An isoleucine, the first of a pair in a loop flanked by charged helices, marks this site on a bacterial nitroreductase domain-containing protein.

Target sequence: MDEIFNRGTCRYFKELTPVPDEELLTLVKAGMQARAVGNQKSRDFIIVTREDLVKAISHNSIIAGPARKASAAIVIVGKKDGISFPEEWSFDCAAAAQNILIEAEHLGLSTLWMQVYPYQDRKIHLCHILDISTDEDPFCIIAVGYADRRPVRLNRYDENAVSYDLYGNHKKK

Starting binder, a 65-residue minibinder: GKVEELKALLEKNGQKVSEEFAEESLEFLRESSDVDDDFKVASFKNYVGDKFSRSLLEEVKKIAQ

The two are predicted to dock like this:
């Protein structure tokens, strides 16, 4: 799947280039298809398209600055109440987030993942911006838009991180 | 320039940071006037460690001006 290998973090979004609501919903649907332990419903999603809210979101962390020019954001909020495996809520959220990134690449969109959990300062800030109760567990923000230029394909393969059968047993060339 | 000055200040205070992080830090300081200094201190602590202080924030702000 070329999307997995071609996708990269967007640091330069095209301004004034809105993403259609249907495509944003398609991204959320892709996130909902992600694996969750026991098929538990541990994830809620917020689609943000208001320019003032996207700009405020870009202040959530130092590295979030590029999001100020994004067309939209998708926020994943963890739901721990009433699920069978509450200790895995963040893994479920991460799987959903990665699906959104891959689907965005497939649609010709670009993304920036901005982590919220486990940083309490980021949680409080985001909850204030989006009127989320501080009893909720926001996991991450994904800025969505179009890149000013196509990112360079990165080769992330590290043969030293691969073992066969037993840890540390690397295949010789 | 301001990027090199900021990197040197942060490294002196315990953390080696990339040029990209220094650039984002300057942009964050210029663009995030709507968040308070406690939030800004917490934001820097997440990247450069718990010893980052309000007094160091004031030095970093002067560089960003």
């Amino acid at each position: 799947m070329d999307e997995i290998f071609n996708r990269g973090t967007c640091r330069y979004f095209k301004e004034l280039t809105p993403v259609p609501d249907e495509e944003l919903l398609t991204l959320v649907k892709a996130g909902m298809q992600a694996r969750a332990v026991g098929n538990q419903k541990s994830r809620d999603f917020i689609i943000v398209t208001r320019e003032d809210l996207v700009k405020a979101i870009s202040h959530n962390s130092i590295i979030a600055g590029p999001a100020r020019k994004a067309s939209a954001a998708i926020v994943i909020v963890g739901k721990k109440d009433g699920i069978s495996f509450p200790e895995e809520w963040s893994f479920d959220c991460a799987a959903a987030a990665q699906n959104i990134l891959i689907e965005a690449e497939h649609l010709g969109l670009s993304t920036l993942w901005m982590q919220v959990y486990p940083y309490q300062d980021r949680k409080i800030h985001l909850c204030h911006i989006l009127d989320i109760s501080t009893d909720e567990d926001p996991f991450c923000i994904i800025a969505v838009g179009y890149a000013d230029r196509r990112p360079v394909r990165l080769n992330r393969y590290d043969e030293n991180a691969v073992s066969y059968d037993l840890y540390g047993n690397h295949k010789k060339k | 320039g301001k990027v090199e000055e900021l990197k040197a200040l942060l490294e002196k205070n315990g953390q080696k940071v990339s040029e990209e992080f220094a650039e984002e830090s300057l942009e964050f300081l210029r663009e995030s006037s709507d968040v308070d200094d406690d939030f800004k201190v917490a934001s820097f602590k997440n990247y450069v460690g718990d010893k980052f202080s309000r007094s160091l924030l004031e030095e970093v702000k002067k560089i960003a001006q």

All structures and binding changes here are computed, and none is measured. Each variant carries swaps in the binder and is compared with the baseline, the best design so far. The first baseline is the starting binder, which has no reliably predicted pose on the target.

## Variant 1

Is a variant with tyrosine in place of Phe39, valine in place of Ser43 and phenylalanine in place of Asn46 worth synthesizing for tighter binding?

Prediction: No, it probably binds worse. The swaps add a hydroxyl and more nonpolar surface to the binder's helix 3. Neither design docks convincingly, so contacts cannot explain the drop.

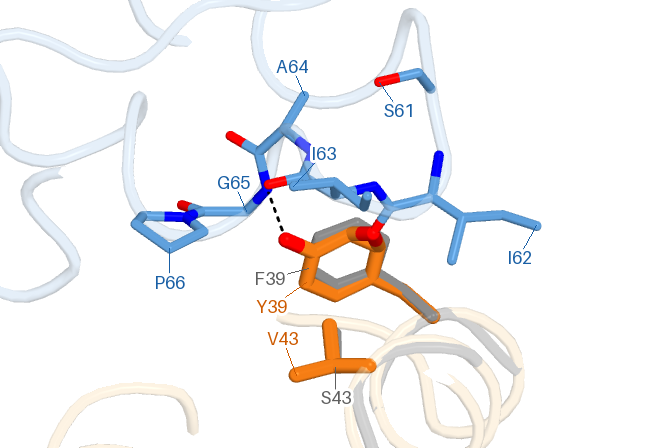
Tyr39 and Val43 near target residues Ser61 to Pro66, with the old binder laid onto the new pose; old side chains are gray, new ones orange and target residues blue. Only one of the repeated predictions is pictured each time, with dashes for its possible hydrogen bonds; the text follows the consensus of the predictions, so the two can differ.

## Variant 2

Will tyrosine in place of Phe21 and tryptophan in place of Ser43 let the binder engage the target more strongly?

Prediction: No, less strongly. Helix 2 gains a hydroxyl and helix 3 a bulky ring, but the pose stays uncertain, and neither swap can be singled out.

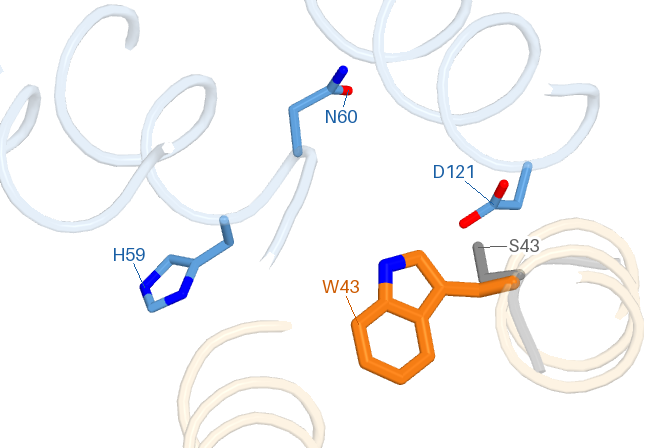
Tryptophan in place of Ser43 near target His59, Asn60 and Asp121, with the old binder laid onto the new pose.

## Variant 3

What do glutamate in place of Asp34, glutamine in place of Phe39, leucine in place of Phe44 and methionine in place of Tyr47 do to binding?

Prediction: They impair it. A loop acid grows longer and helix 3 gives up three aromatic rings. That might remove useful packing surface, though there is no dependable pose to check.

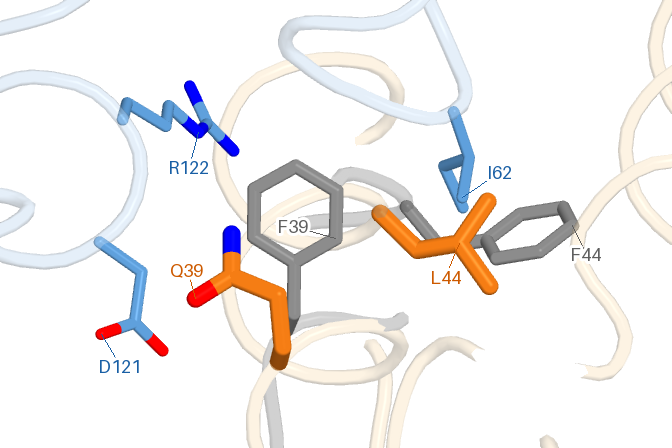
Gln39 and Leu44 near target Ile62, Asp121 and Arg122, with the old binder laid onto the new pose.

## Variant 4

How would tyrosine in place of Glu27, arginine in place of Glu31 and histidine in place of Tyr47 change engagement with the target?

Prediction: They weaken it. Helix 2 loses two negative charges and gains a positive one, while helix 3 gets a smaller ring. The binder's placement remains unresolved.

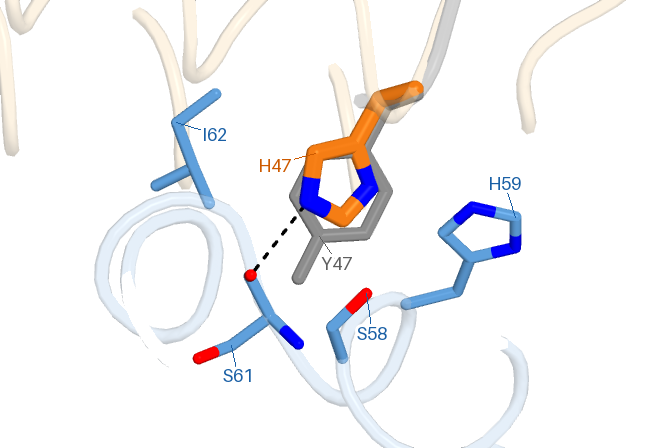
Histidine in place of Tyr47 near target Ser58, His59, Ser61 and Ile62, with the old binder laid onto the new pose.

## Variant 5

Is arginine in place of each of Glu24, Glu31 and Tyr47 worth making for tighter binding?

Prediction: No, it probably binds worse. The extra positive charge may suit this partly basic site poorly, but no trustworthy pose supports that guess. The starting binder remains the baseline.

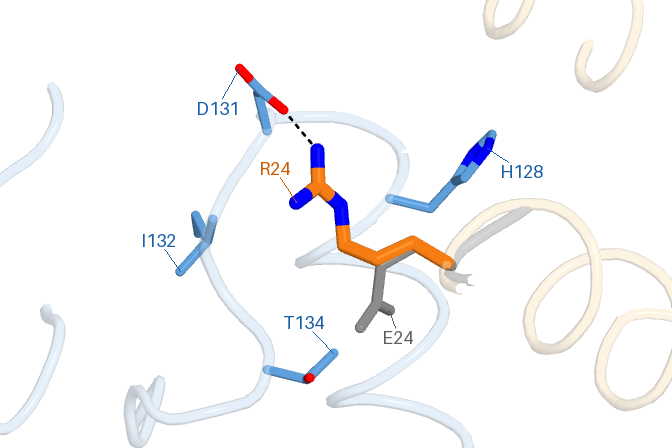
Arginine in place of Glu24 near target His128, Asp131, Ile132 and Thr134, with the old binder laid onto the new pose.

## Variant 6

Will leucine in place of Phe21, tyrosine in place of Phe39, phenylalanine in place of Asn46 and glutamate in place of Tyr47 give stronger engagement?

Prediction: Yes, stronger, and a defined pose appears. The binder's Tyr39 hydrogen-bonds to the backbone of target His59 and Asn60, which a phenylalanine side chain cannot do, and rests against Asp121 and His125. Phe46 lies against target Tyr119 and Arg122, both good partners for a ring. Glu47 leans on target Ile62, while Leu21 only grazes Ile62 and Ile63.

Tyr39 and Phe46 also appear in variant 1, so their benefit, if any, seems to depend on the accompanying residues. All four swaps enter the baseline.

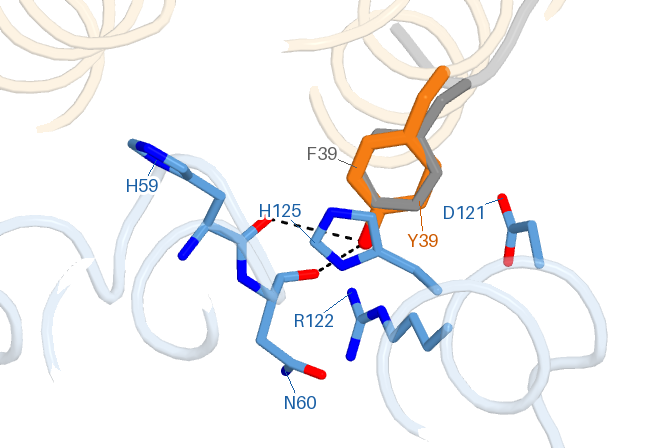
Tyrosine in place of Phe39, with target His59, Asn60, Asp121, Arg122 and His125.

## Variant 7

What do phenylalanine in place of Gln15 and glutamine in place of Glu24 do to binding?

Prediction: They enhance it. Loop position 15 makes no lasting target contact either way. On helix 2, Glu24 forms a salt bridge with target Arg11 and touches Ile62, Ile63 and Pro66, whereas neutral Gln24 keeps only Ile63. Meanwhile, the binder's Phe28 reaches target Ser61 and its Glu31 pairs with target Arg68. A better seating of helix 2 may outweigh the lost contacts. Both swaps are kept.

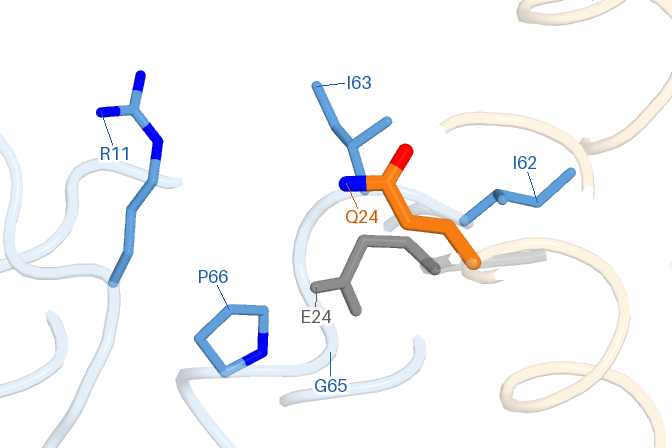
Glutamine in place of Glu24, with target Arg11, Ile62, Ile63 and Pro66.

## Variant 8

How would valine in place of Leu21, tryptophan in place of Ser25 and arginine in place of Tyr39 change engagement?

Prediction: They weaken it greatly, and the pose becomes unreliable. In the baseline, Leu21 and Ser25 just brush target Ile62, so a tryptophan may crowd that spot. Replacing Tyr39 also removes the ring resting on target Asp121 and His125. Any of the swaps could be responsible.

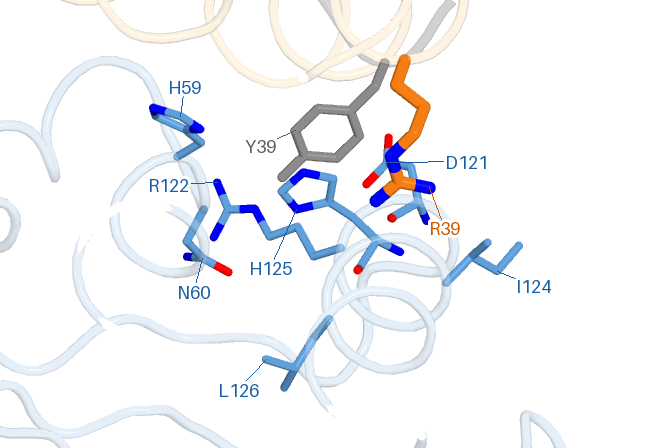
Arginine in place of Tyr39 near target His59, Asn60, Asp121 and His125, with the variant laid onto the baseline's pose.

## Variant 9

Is a variant with tryptophan in place of Glu27, arginine in place of Glu31, phenylalanine in place of Tyr39 and tyrosine in place of Phe46 worth synthesizing?

Prediction: No, it probably binds far worse, with no clear pose. The baseline's Glu27 pairs with target Arg68, and its Glu31 with Lys55 and Arg68, so arginine would bring like charges together. Phe39 lacks the hydroxyl for bonding to the target backbone, and Tyr46 adds one beside target Tyr119 and Arg122. These effects cannot be separated.

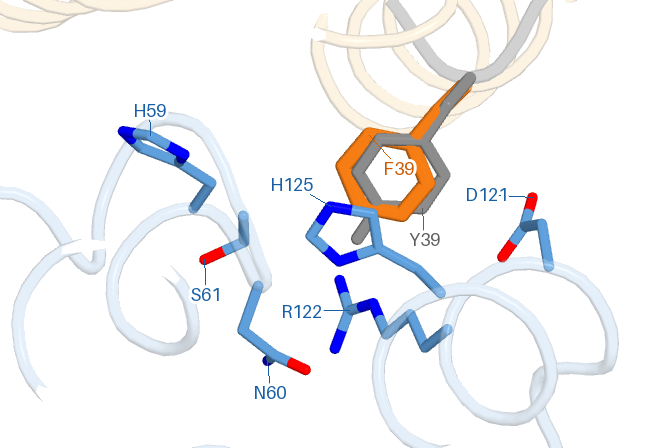
Phenylalanine in place of Tyr39 near target His59, Asn60, Asp121 and His125, with the variant laid onto the baseline's pose.

## Variant 10

Will valine in place of Gln24 and tryptophan in place of Glu31 let the binder engage more strongly?

Prediction: No, much less strongly, and docking becomes uncertain. Tryptophan cannot reproduce Glu31's salt bridges to target Lys55 and Arg68. Valine is shorter than Gln24, which touches target Ile63, and is less comfortable in a helix, so it may contribute too.

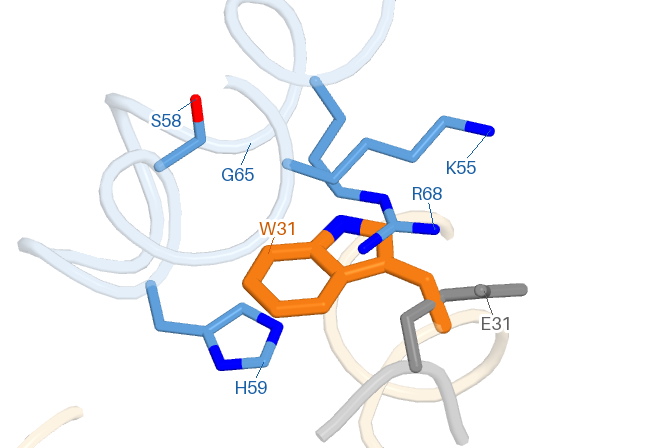
Tryptophan in place of Glu31, with target Lys55, His59 and Arg68.

## Variant 11

What do isoleucine in place of Leu21, alanine in place of Ser25, phenylalanine in place of Glu31 and asparagine in place of Glu47 do to binding?

Prediction: They impair it severely, leaving no credible pose. Positions 21, 25 and 47 all border target Ile62 in the baseline. Removing Glu31's charge beside target Lys55 and Arg68 is a plausible cause, since every variant replacing it so far fares worse, though always alongside other swaps.

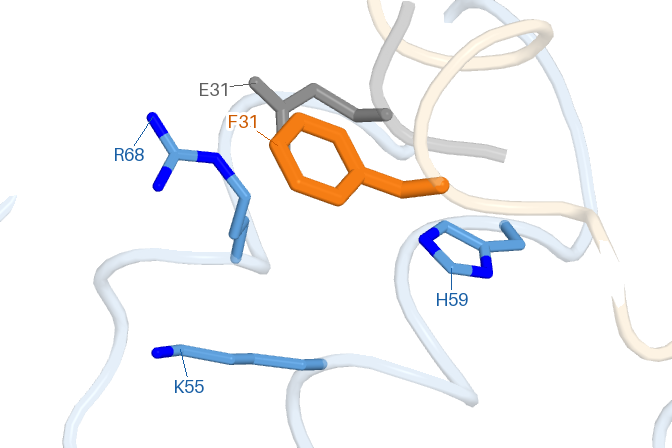
Phenylalanine in place of Glu31, with target Lys55, His59 and Arg68.

## Variant 12

How would methionine in place of Gln24, arginine in place of Tyr39 and valine in place of Phe44 change engagement?

Prediction: They weaken it greatly, although a pose survives. Met24 extends its reach from target Ile63 to Ile62 and Pro66. Arg39 keeps the backbone hydrogen bonds and forms a salt bridge with target Asp121. Val44 still touches target Ile62, but with a smaller side chain.

Elsewhere, the binder's Ser25, Glu27 and Asp34 gain contacts, while Glu31 loses its salt bridges to target Lys55 and Arg68. That loss, or the missing rings, may outweigh everything added.

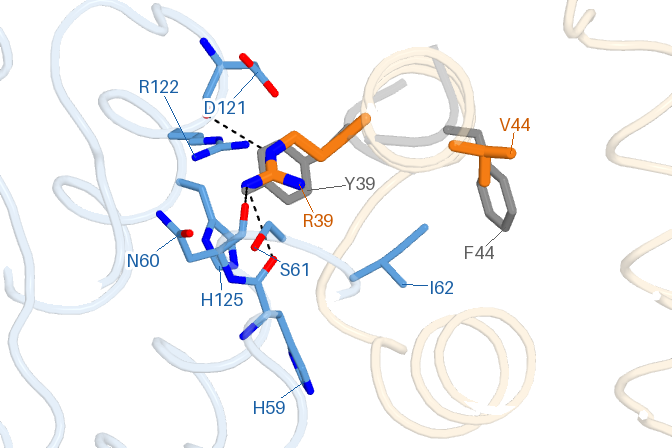
Arg39 and Val44, with target His59, Asn60, Ile62, Asp121 and His125.

## Variant 13

Is a variant with glutamate in place of Phe28, alanine in place of Val35 and aspartate in place of Glu47 worth making for tighter binding?

Prediction: No, it probably binds far worse, and its placement is unclear. The baseline's Phe28 covers target His59, Ser61 and Ile62, where a charge could be costly to bury. The other swaps shorten side chains touching target His59 (Val35) and Ile62 (Glu47).

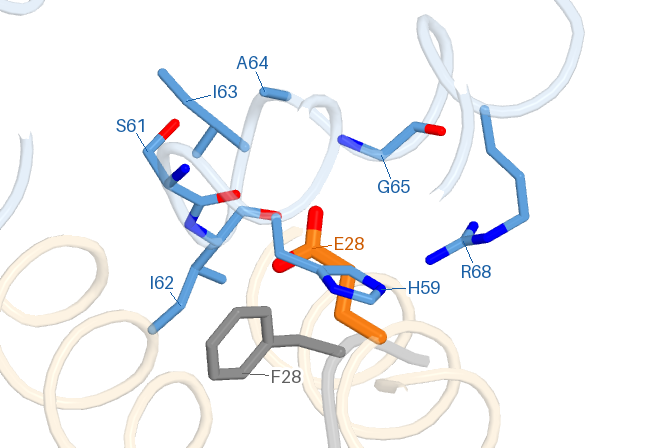
Glutamate in place of Phe28 near target His59, Ser61 and Ile62, with the variant laid onto the baseline's pose.

## Variant 14

Will valine in place of Phe28 and isoleucine in place of Val35 give stronger engagement?

Prediction: No, much weaker, again without a settled pose. Both side chains stay nonpolar, which suggests that position 28 needs a broad ring to span target His59 to Ile62. However, loop residue Val35, which touches His59, changes in both variants that replace Phe28 and could share the blame.

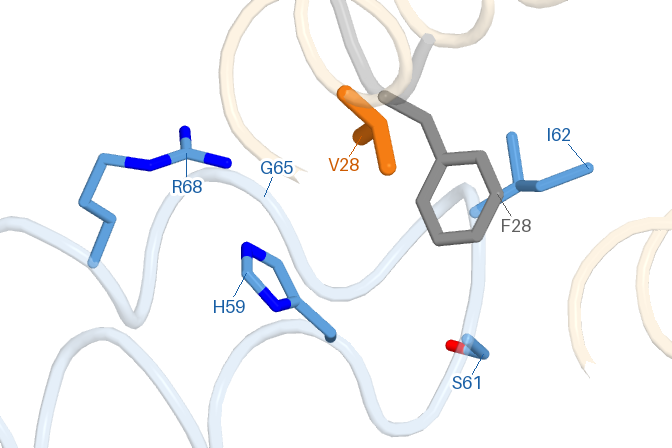
Valine in place of Phe28 near target His59, Ser61 and Ile62, with the variant laid onto the baseline's pose.

## Variant 15

What do valine in place of Ser43, tyrosine in place of Val48 and leucine in place of Ala64 do to binding?

Prediction: They enhance it greatly. On helix 3, Val43 keeps serine's contact with target Ile62 and adds Ser61. Tyr48 reaches Ile62, whereas Val48 has no stable target contact. Position 64, on helix 4, makes no regular contact before or after. The binder's Ser25 also settles against Ile62, though Glu31 loses its salt bridge to target Arg68.

Fuller burial of Ile62 is a likely explanation, but no swap is isolated, and Val43 also occurs in the weaker variant 1. All three join the baseline.

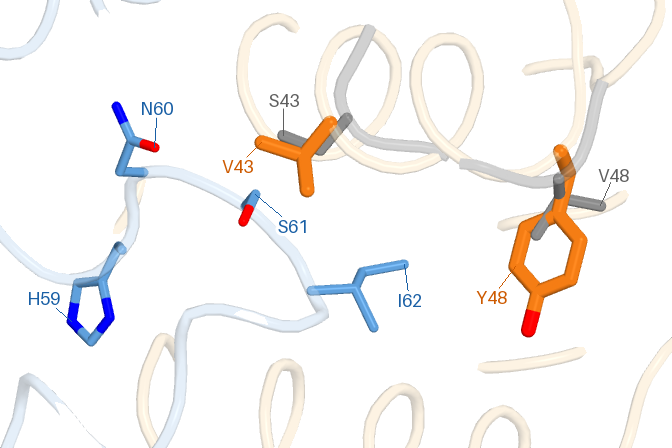
Val43 and Tyr48, with target His59, Asn60, Ser61 and Ile62.

## Variant 16

How would methionine in place of Phe44 and valine in place of Phe46 change engagement?

Prediction: They weaken it greatly. Met44 still touches target Ile62, but Val46 keeps only Tyr119 and loses Arg122. The binder's Ser25 and Val43 slip off Ile62, and Tyr39 loses its hydrogen bond to target Asn60. The two rings may help hold helix 3 in position.

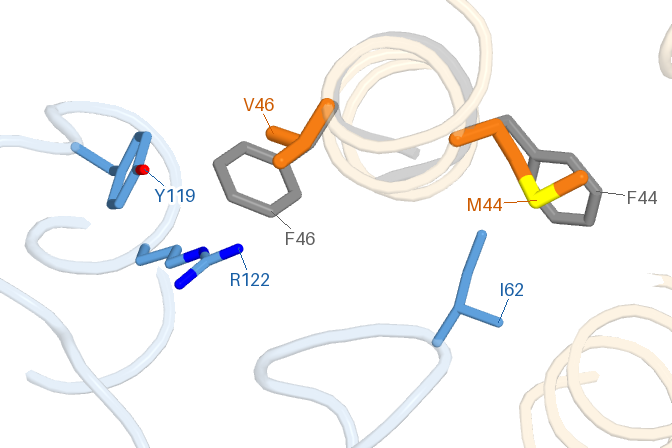
Met44 and Val46, with target Ile62, Tyr119 and Arg122.

## What the target wants

The best design is variant 15, which carries the swaps from variants 6 and 7 as well. It has a confidently modelled interface and is predicted to bind far better than the start.

Final sequence: GKVEELKALLEKNGFKVSEELAEQSLEFLRESSDVDDDYKVAVFKFEYGDKFSRSLLEEVKKILQ

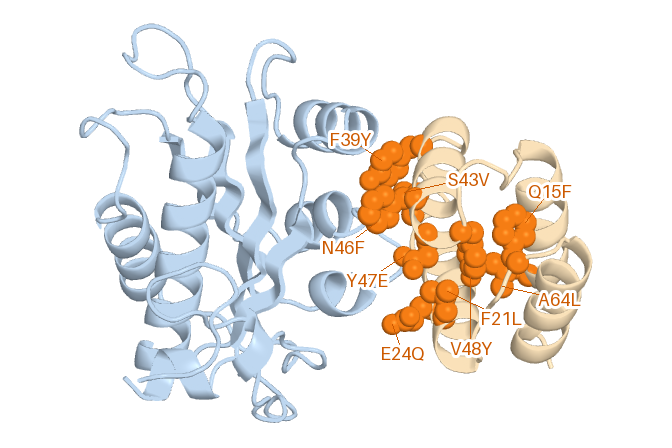
The final complex, with the target pale blue, the binder pale orange and side chains that differ from the start as orange spheres.

The predictions favor enclosing target Ile62 with the binder's aromatic Phe28, Phe44 and Tyr48, supported by small Ser25 and Val43 and the stem of Glu47. Nearby, Gln24 meets target Ile63, and Ser32 and Val35 touch target His59.

They also favor tyrosine at binder position 39, offering a hydroxyl to the backbone of target His59 and Asn60 and a ring to Asp121 and His125, and phenylalanine at 46 against target Tyr119 and Arg122. Glutamates at binder positions 27 and 31 complement target Arg68 and Lys55, respectively.

The changes to avoid, on these predictions, are removing the acid at 31, replacing the rings at 28, 39, 44 or 46 with non-aromatic side chains, and putting tryptophan at 25. Every variant combines swaps, so each of these preferences remains an inference.